A binder for this site on FliS, a flagellar export chaperone from Cellvibrionaceae, has to cover leucines and glycines on a largely helical surface while also satisfying the charged side chains around them. The binder here is a nanobody, and both chains are numbered sequentially. All structures and binding outcomes below come from computation, not experiment.

Target: MSIAVTQAAVTMEDAGEELTPHQVIQLLLDGALERLDQAALQLRCGREQEAGKLMGKAIGIINGLRESLDFDRGGEMAVKLDTLYGYLIRRLSEAEVDTGEFVLAESCKMLGELKAGWDDMAA

Starting nanobody: EVQLLESGGGLVQPGGSLRLSCAASGRTSIEAAMGWFRQAPGKGREFVATISWYRSTTYYGDSVKGRFTISRDNSKNTAYLQMNSLRAEDTAVYYCAAIQFPDSGVVDGKINMYWGQGTQVTVSS

The predicted pose of the binder on its target:
């Protein structure tokens, strides 16, 4: 699934004048992906408790991305992103030890495609 | 709950180099993104560079790209800014920032930024 995000779909989260809204979302997407990548590594190493902690942190970041959506300005795109974020949060929250690697791989792929599209808009 | 200790500023001639360091402390600081910002006299604070926690993904402001390099050493919880080919317009107070992400279950989509006290860099003949 290719997910293109317009800046109109995202409420400006104010980090003062130091970071633009685009940079804030970029950092949040990076943060979630890094934690999912590390969770997958920890799970493959048999460190299930550490993987779970990292997944929890990624869920928190994804929820923040979800709460930053601007439905009035973003229209259909904001609805699509809300659906995507809701799906990811559900899958990560419900993951079991025997399905965790698949869930993490799926989540990294979907969120990675979103980040790639987001980064391309800055350049 | 994050403390930042900056060092490495000073006076340097145009074309010279300086390396800034920022040691972070606090339990959650190791997972923070790190960045550098600068403020020249009479101007607003300008984004210089950020580096992510694990993947070391870097972003640079247009005015420093190709001349400055941000890096980090997670074993020392320290970020660095290598500044090469310095110009007079690089004169500013440089601030280290730690960028903390929301935790699970209490998130409202905001990031928290923690700031160092700043270090002066002066580029002059």
């Amino acid at each position: 699934m290719s997910i293109a995000v317009t800046q109109a779909a995202v409420t400006m989260e104010d980090a003062g004048e130091e970071l633009t809204p685009h940079q804030v979302i970029q950092l949040l997407l990076d943060g979630a992906l890094e934690r999912l990548d590390q969770a997958a590594l920890q799970l493959r190493c048999g460190r299930e408790q550490e993987a779970g902690k990292l997944m929890g942190k990624a869920i928190g970041i994804i929820n923040g991305l979800r709460e930053s959506l601007d439905f009035d300005r973003g229209g259909e795109m904001a609805v699509k992103l809300d659906t995507l974020y809701g799906y990811l949060i559900r899958r990560l929250s419900e993951a079991e030890v025997d399905t965790g690697e698949f869930v993490l791989a799926e989540s990294c792929k979907m969120l990675g495609e979103l980040k790639a599209g987001w980064d391309d808009m800055a350049a | 709950e994050v403390q930042l200790l900056e060092s490495g500023g000073g006076l340097v001639q145009p074309g010279g180099s300086l390396r800034l360091s920022c040691a972070a402390s606090g339990r959650t600081s190791i997972e923070a993104a790190m960045g550098w910002f600068r403020q020249a006299p009479g101007k607003g604070r300008e984004f210089v560079a950020t580096i992510s926690w694990y993947r070391s993904t870097t972003y640079y402001g247009d005015s420093v790209k190709g001349r400055f390099t941000i890096s980090r050493d997670n074993s020392k919880n320290t970020a660095y800014l290598q500044m090469n080919s310095l110009r007079a317009e690089d004169t500013a107070v440089y601030y280290c920032a730690a960028i903390q992400f929301p935790d699970s279950g209490v998130v409202d989509g905001k990031i928290n930024m923690y700031w160092g006290q700043g270090t002066q860099v002066t580029v002059s003949s």

In the starting model, CDR2 hydrogen-bonds to target E34, CDR3 covers target L27, L28 and I61, and the framework rests on target E18 and L19. Each design is compared with its parent, the best sequence so far.

The first design changes W to A at position 53 in CDR2 and V to S at position 107 in CDR3. W53 lies against target E34, R35 and Q38, and V107 against target G60. Predicted affinity rises, and both mutations are kept. A53 retains the backbone hydrogen bond to E34, the binder's Y54 now reaches R35, and S107 grazes target E67. The indole seems unnecessary on this polar patch.

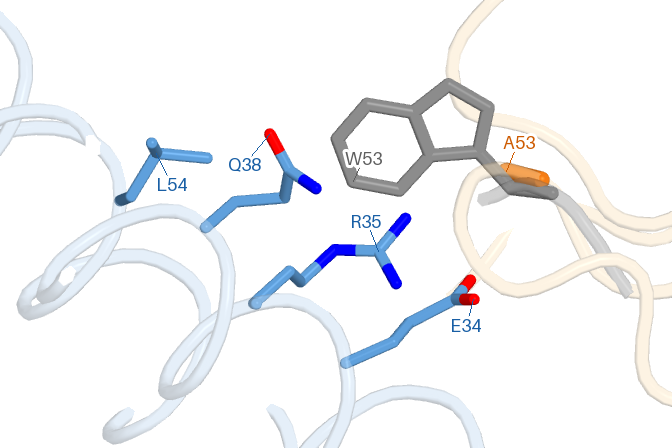
W to A at position 53 near target E34, R35 and Q38, with the old side chain gray, the new one orange and the target blue. The close-ups each come from a single predicted structure, whose polar contacts are dashed; the text goes by what most predictions agree on, which may be fewer bonds.

Next come Y to L at position 54, D to E at position 103 and I to L at position 111. Y54 contacts target E34, R35 and Q38, D103 meets target K57, and I111 sits on target V24 and L28. This design comes out behind in the prediction. L111 keeps the same partners, but L54 loses Q38 and E103 leaves K57, so those two are the likelier causes.

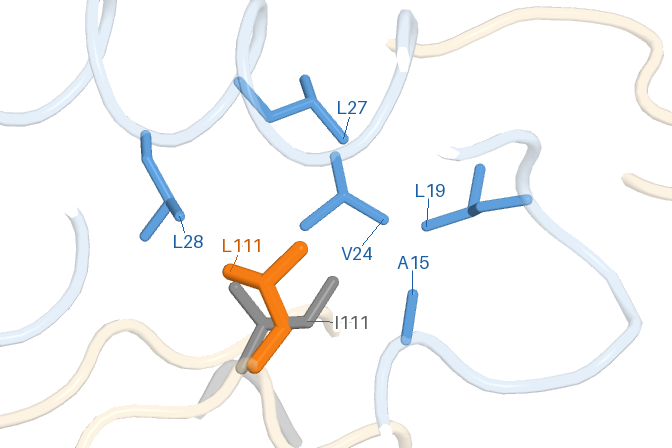
I to L at position 111, with target V24, L27 and L28.

Another design pairs Y to L at position 54 with F to W at position 101, P to L at position 102 and D to S at position 103. F101 spans target L27, L28, G31, R35 and I61, while P102 touches target L28 and makes a backbone hydrogen bond with I61. Predicted binding is greatly reduced. The nanobody shifts, W101 loses L27, and L102 has no lasting partner. Larger side chains may crowd this stretch of CDR3, though positions 54 and 103 lose contacts too.

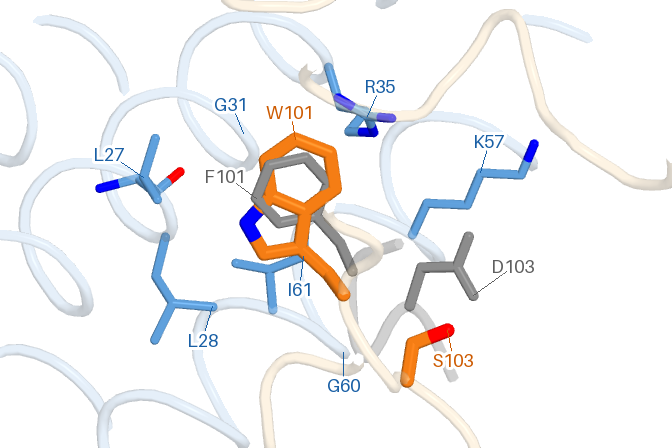
F to W at position 101 and D to S at position 103, with target L28, G31, K57 and I61.

The same stretch then takes F to S at position 101 and D to Y at position 103, replacing the ring over target G31 and the acid beside target K57. Predicted affinity falls. Y103 still meets K57, but S101 reaches only target I61. Glycine leaves room on a helix for a flat ring, and serine probably leaves that room empty.

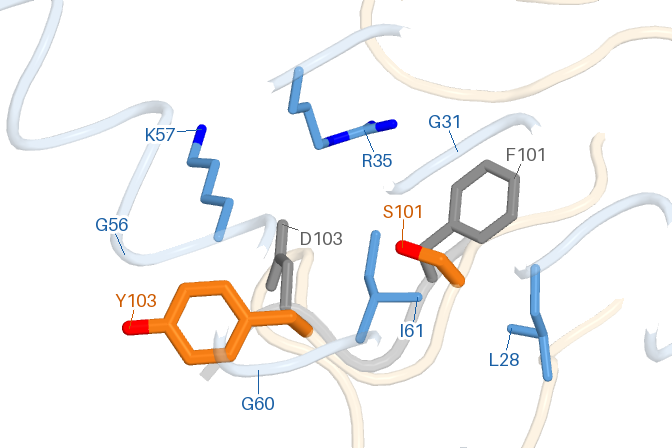
F to S at position 101 and D to Y at position 103, with target G31, K57 and I61.

The next mutations are S to Q at position 56, D to E at position 103, K to L at position 110 and M to Y at position 113. S56 has no stable partner, D103 meets target K57, K110 forms a salt bridge with target E13, and M113 rests on target L19. The design comes out ahead in the prediction and becomes the parent. L110 settles among target V10, V24, L28, G64 and S68, and Y113 covers both E18 and L19, while Q56 and E103 make only glancing contact. Burying nonpolar surface plausibly outweighs the lost salt bridge.

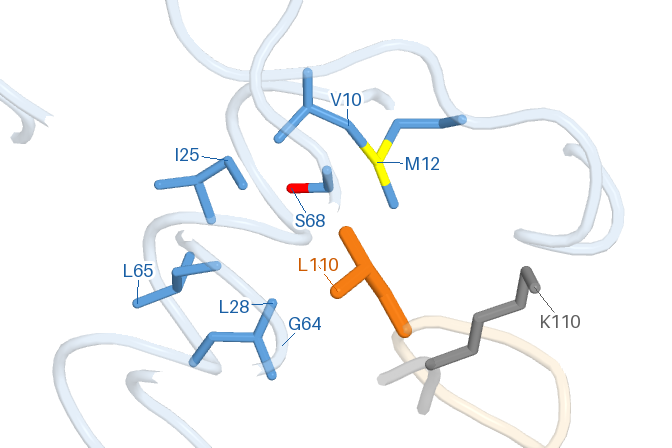
K to L at position 110, with target V10, L28, G64 and S68.

That parent receives S to F at position 52, Y to R at position 59, I to F at position 99 and F to W at position 101. S52 hydrogen-bonds to target E34, and Y59 to target D30 and K115. I99 brushes target L19 and L27, and F101 covers target G31. Predicted affinity falls sharply. No reliable binding pose emerges, so excess bulk at 52, 99 and 101 is only a guess at the cause.

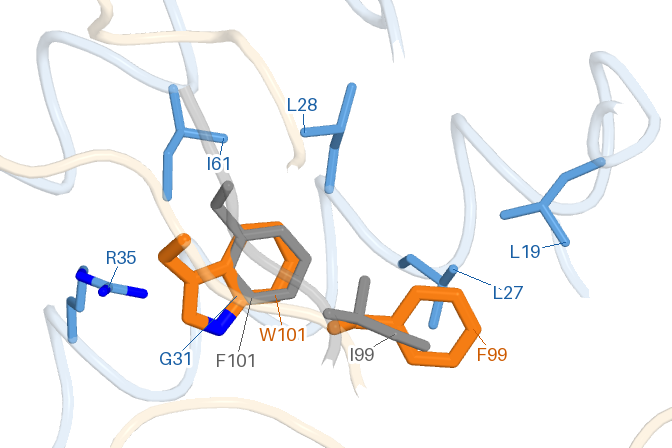
F to W at position 101 and I to F at position 99, with target L19, L27 and G31.

Now consider A to Y at position 53, T to A at position 57, Y to I at position 59 and L to Y at position 110. A53 binds target E34 through its backbone, T57 skims target D30, Y59 bonds to D30 and K115, and L110 nestles by target L28 and G64. Predicted binding is reduced. The nanobody moves, I59 touches only target L27, and Y110 finds no steady contact. Tyrosine may be too large for the space leucine fills.

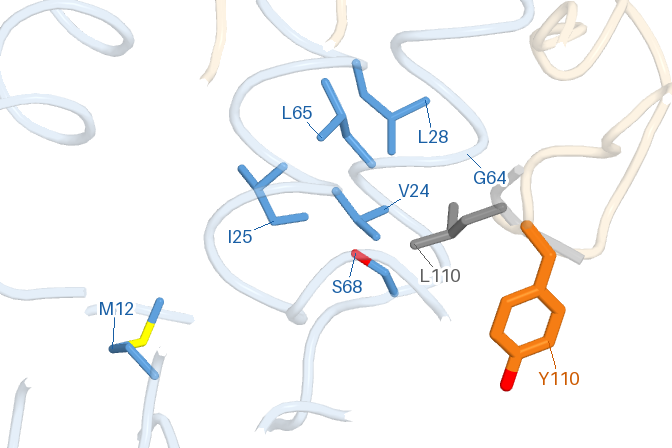
L to Y at position 110, with target V24, L28, G64 and S68.

Changing Y to T at position 54 and F to A at position 101 replaces the rings on target E34 and Q38 and on target L27, L28 and I61. The result is far behind in the prediction. The model cannot place the nanobody with confidence, which suggests that at least one ring is an anchor.

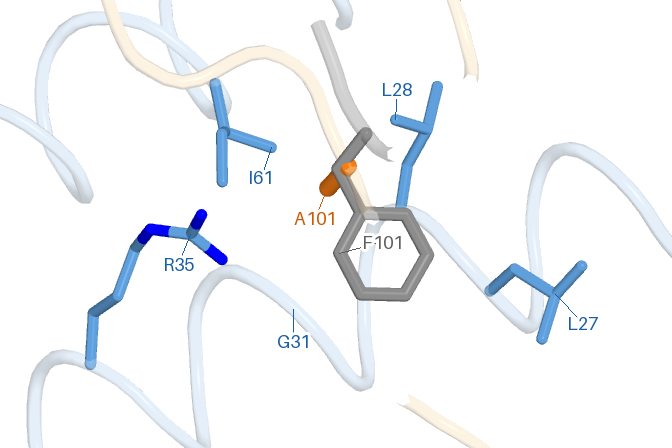
F to A at position 101, with target L27, L28, G31 and I61.

A further design has T to H at position 50, T to S at position 57 and Y to L at position 113. T50 touches target L27, T57 skims target D30, and Y113 covers target E18 and L19. Here predicted affinity drops steeply. H50 and S57 keep their partners, but the nanobody shifts, L113 meets only target A15, and framework F47 loses L19. Y113 may help seat the framework on this target loop, although the bulkier H50 could also force the shift.

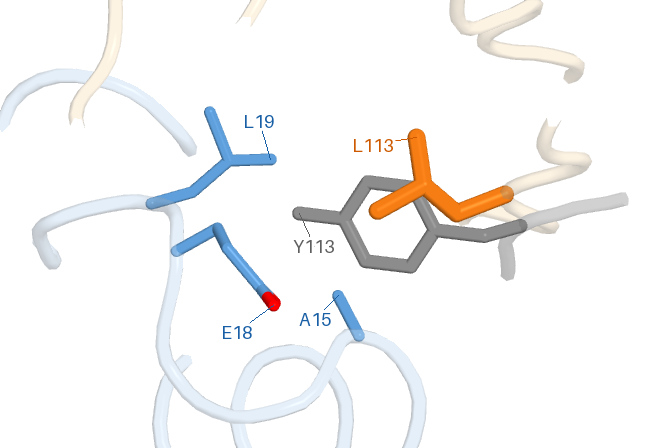
Y to L at position 113, with target A15, E18 and L19.

Then come E to D at position 31 in CDR1, Y to H at position 54, R to K at position 55 and Y to F at position 113. E31 bonds to target R35 and K57, Y54 lies on target E34, R35 and Q38, R55 pairs with target D37, and Y113 covers target E18 and L19. Predicted binding is much reduced. K55 keeps its salt bridge, but D31 loses K57, H54 loses R35 and F113 loses E18. Those three are smaller than what they replace, and the lost reach may add up.

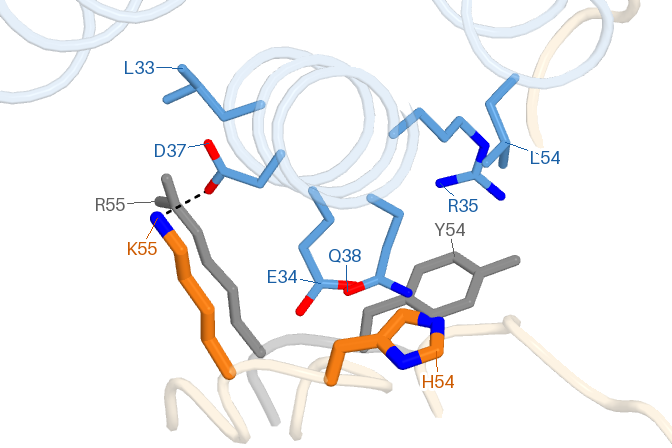
Y to H at position 54 and R to K at position 55, with target E34, R35, D37 and Q38.

Another combination is A to Y at position 53 with Y to S at position 59. A53 offers its backbone to target E34, while Y59 lies on target Q26 and L27 and bonds to D30 and K115. Predicted binding is essentially unchanged, and the parent stays. Y53 keeps the backbone bond, S59 has no steady contact, and the binder's R55 gains a salt bridge to D30, perhaps compensating. Y59 thus looks replaceable, which points to position 110 as the likelier problem in the earlier design that changed 53, 57, 59 and 110.

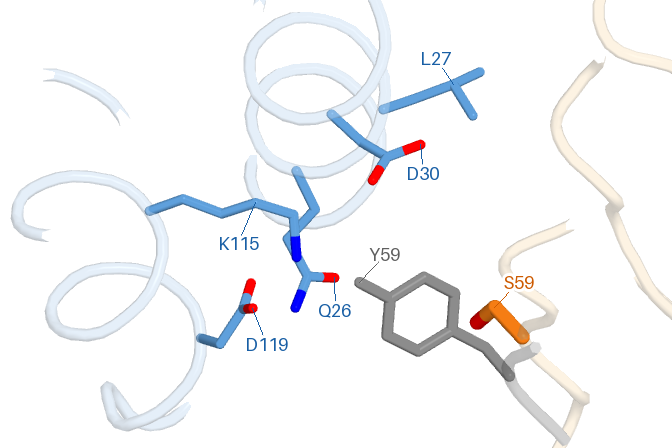
Y to S at position 59, with target Q26, L27, D30 and K115.

The following design makes S to T at position 52, P to N at position 102 and V to T at position 106. S52 bonds to target E34, P102 touches target L28, and V106 has no regular partner. Predicted affinity rises, and all three carry forward. T52 keeps its bond and also contacts target D30, while N102 and T106 only brush target G60, I61 and G64. The binder's E31 and E103 both gain salt bridges to target R35, so an altered CDR3 shape may contribute.

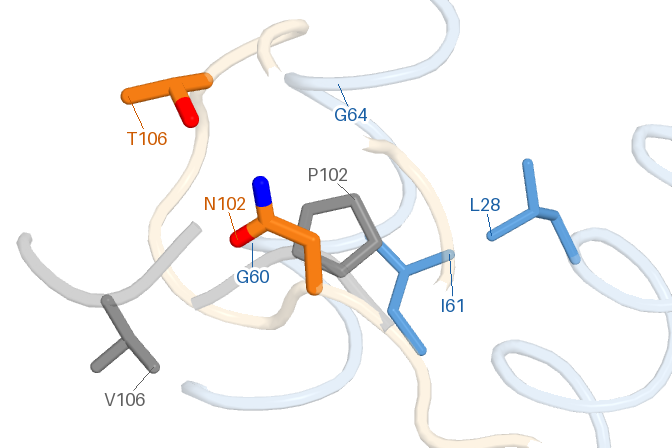
P to N at position 102 and V to T at position 106, with target L28, G60, I61 and G64.

On this parent go T to N at position 52, R to S at position 55, D to G at position 108 and L to I at position 110. T52 bonds to target E34, R55 pairs with target D37, D108 has no stable contact, and L110 touches target M12, L28 and G64. The design lands behind in the prediction. N52 bonds to D30 instead, S55 gives up the salt bridge, I110 loses M12, and the binder's A53 loses its backbone bond to E34. A loosened grip on the acidic patch is a plausible cause.

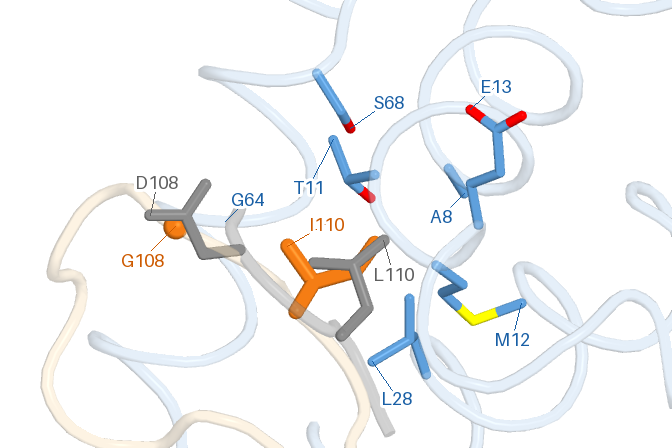
L to I at position 110 and D to G at position 108, with target M12, L28 and G64.

Next are Y to W at position 59, G to E at position 105, G to N at position 109 and L to S at position 110. Y59 bonds to target D30 and K115, and the G105 backbone to target G60 and N63. G109 has no steady partner, and L110 touches target M12, L28 and G64. Predicted affinity falls a long way. W59 stays on target Q26 and L27 but loses K115, E105 loses the backbone bonds, and S110 keeps only L28. The missing leucine is a likely contributor.

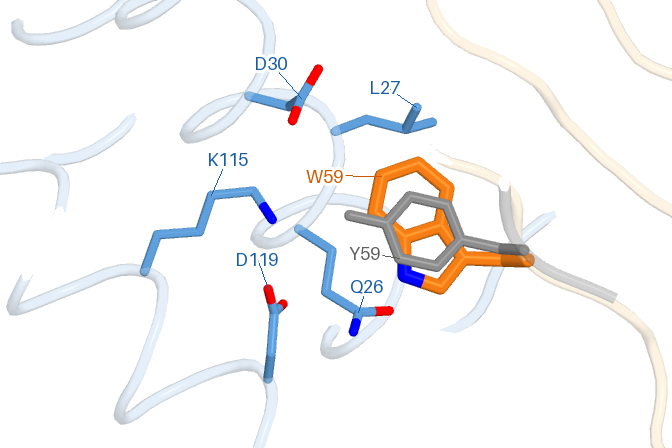
Y to W at position 59, with target Q26, L27, D30 and K115.

Another design changes N to T at position 102, G to R at position 105, S to D at position 107 and G to S at position 109. N102 brushes target G60 and I61, G105 bonds to target G60 and N63, S107 touches target E67, and G109 has no stable contact. Predicted binding is about the same, so the parent is retained. T102, R105 and D107 make no lasting contacts, and the binder's E103 loses its salt bridge to target R35. These contacts appear dispensable, which leaves the earlier gain from positions 52, 102 and 106 partly unexplained.

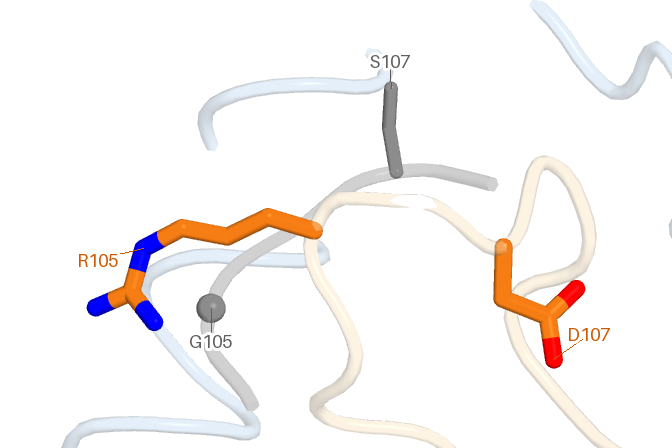
G to R at position 105 and S to D at position 107, with the old binder laid onto the new pose and no target residue close enough to draw.

The best design overall is that parent, carrying T52, A53, Q56, N102, E103, T106, S107, L110 and Y113. Its modelled interface is confident, and it comes out far ahead of the start in the prediction.

Best sequence: EVQLLESGGGLVQPGGSLRLSCAASGRTSIEAAMGWFRQAPGKGREFVATITAYRQTTYYGDSVKGRFTISRDNSKNTAYLQMNSLRAEDTAVYYCAAIQFNESGTSDGLINYYWGQGTQVTVSS

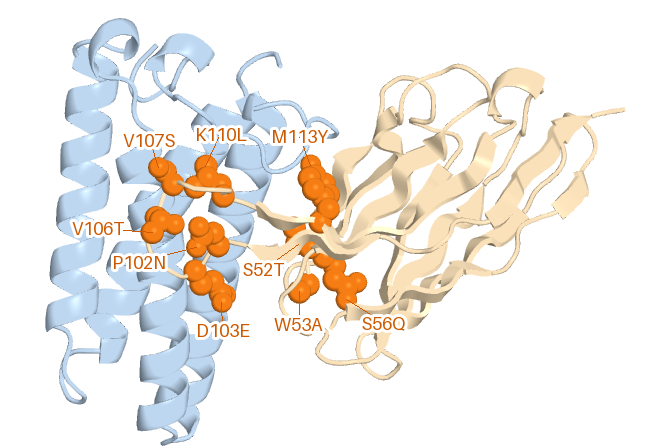
The final complex, with the target pale blue, the binder pale orange and the side chains that differ from the start as orange spheres.

Since the mutations come in groups, single-position preferences remain inferences. The predictions favor a nonpolar core, with the binder's F101 over target G31, L27, L28 and I61 and its L110 by target L28 and G64. Around that core they favor Y113 on target E18 and L19, and a CDR2 that holds target E34 through its backbone, a small hydroxyl side chain at 52 and tyrosine at 54. The binder's E31 and R55 supply matching charges for target K57 and D37. Positions 53 and 59 and the CDR3 tip tolerate some substitutions. Avoid making 101 or 110 larger or smaller, or replacing the tyrosines at 54 and 113, since every design that does so to these favored residues comes out behind in the prediction.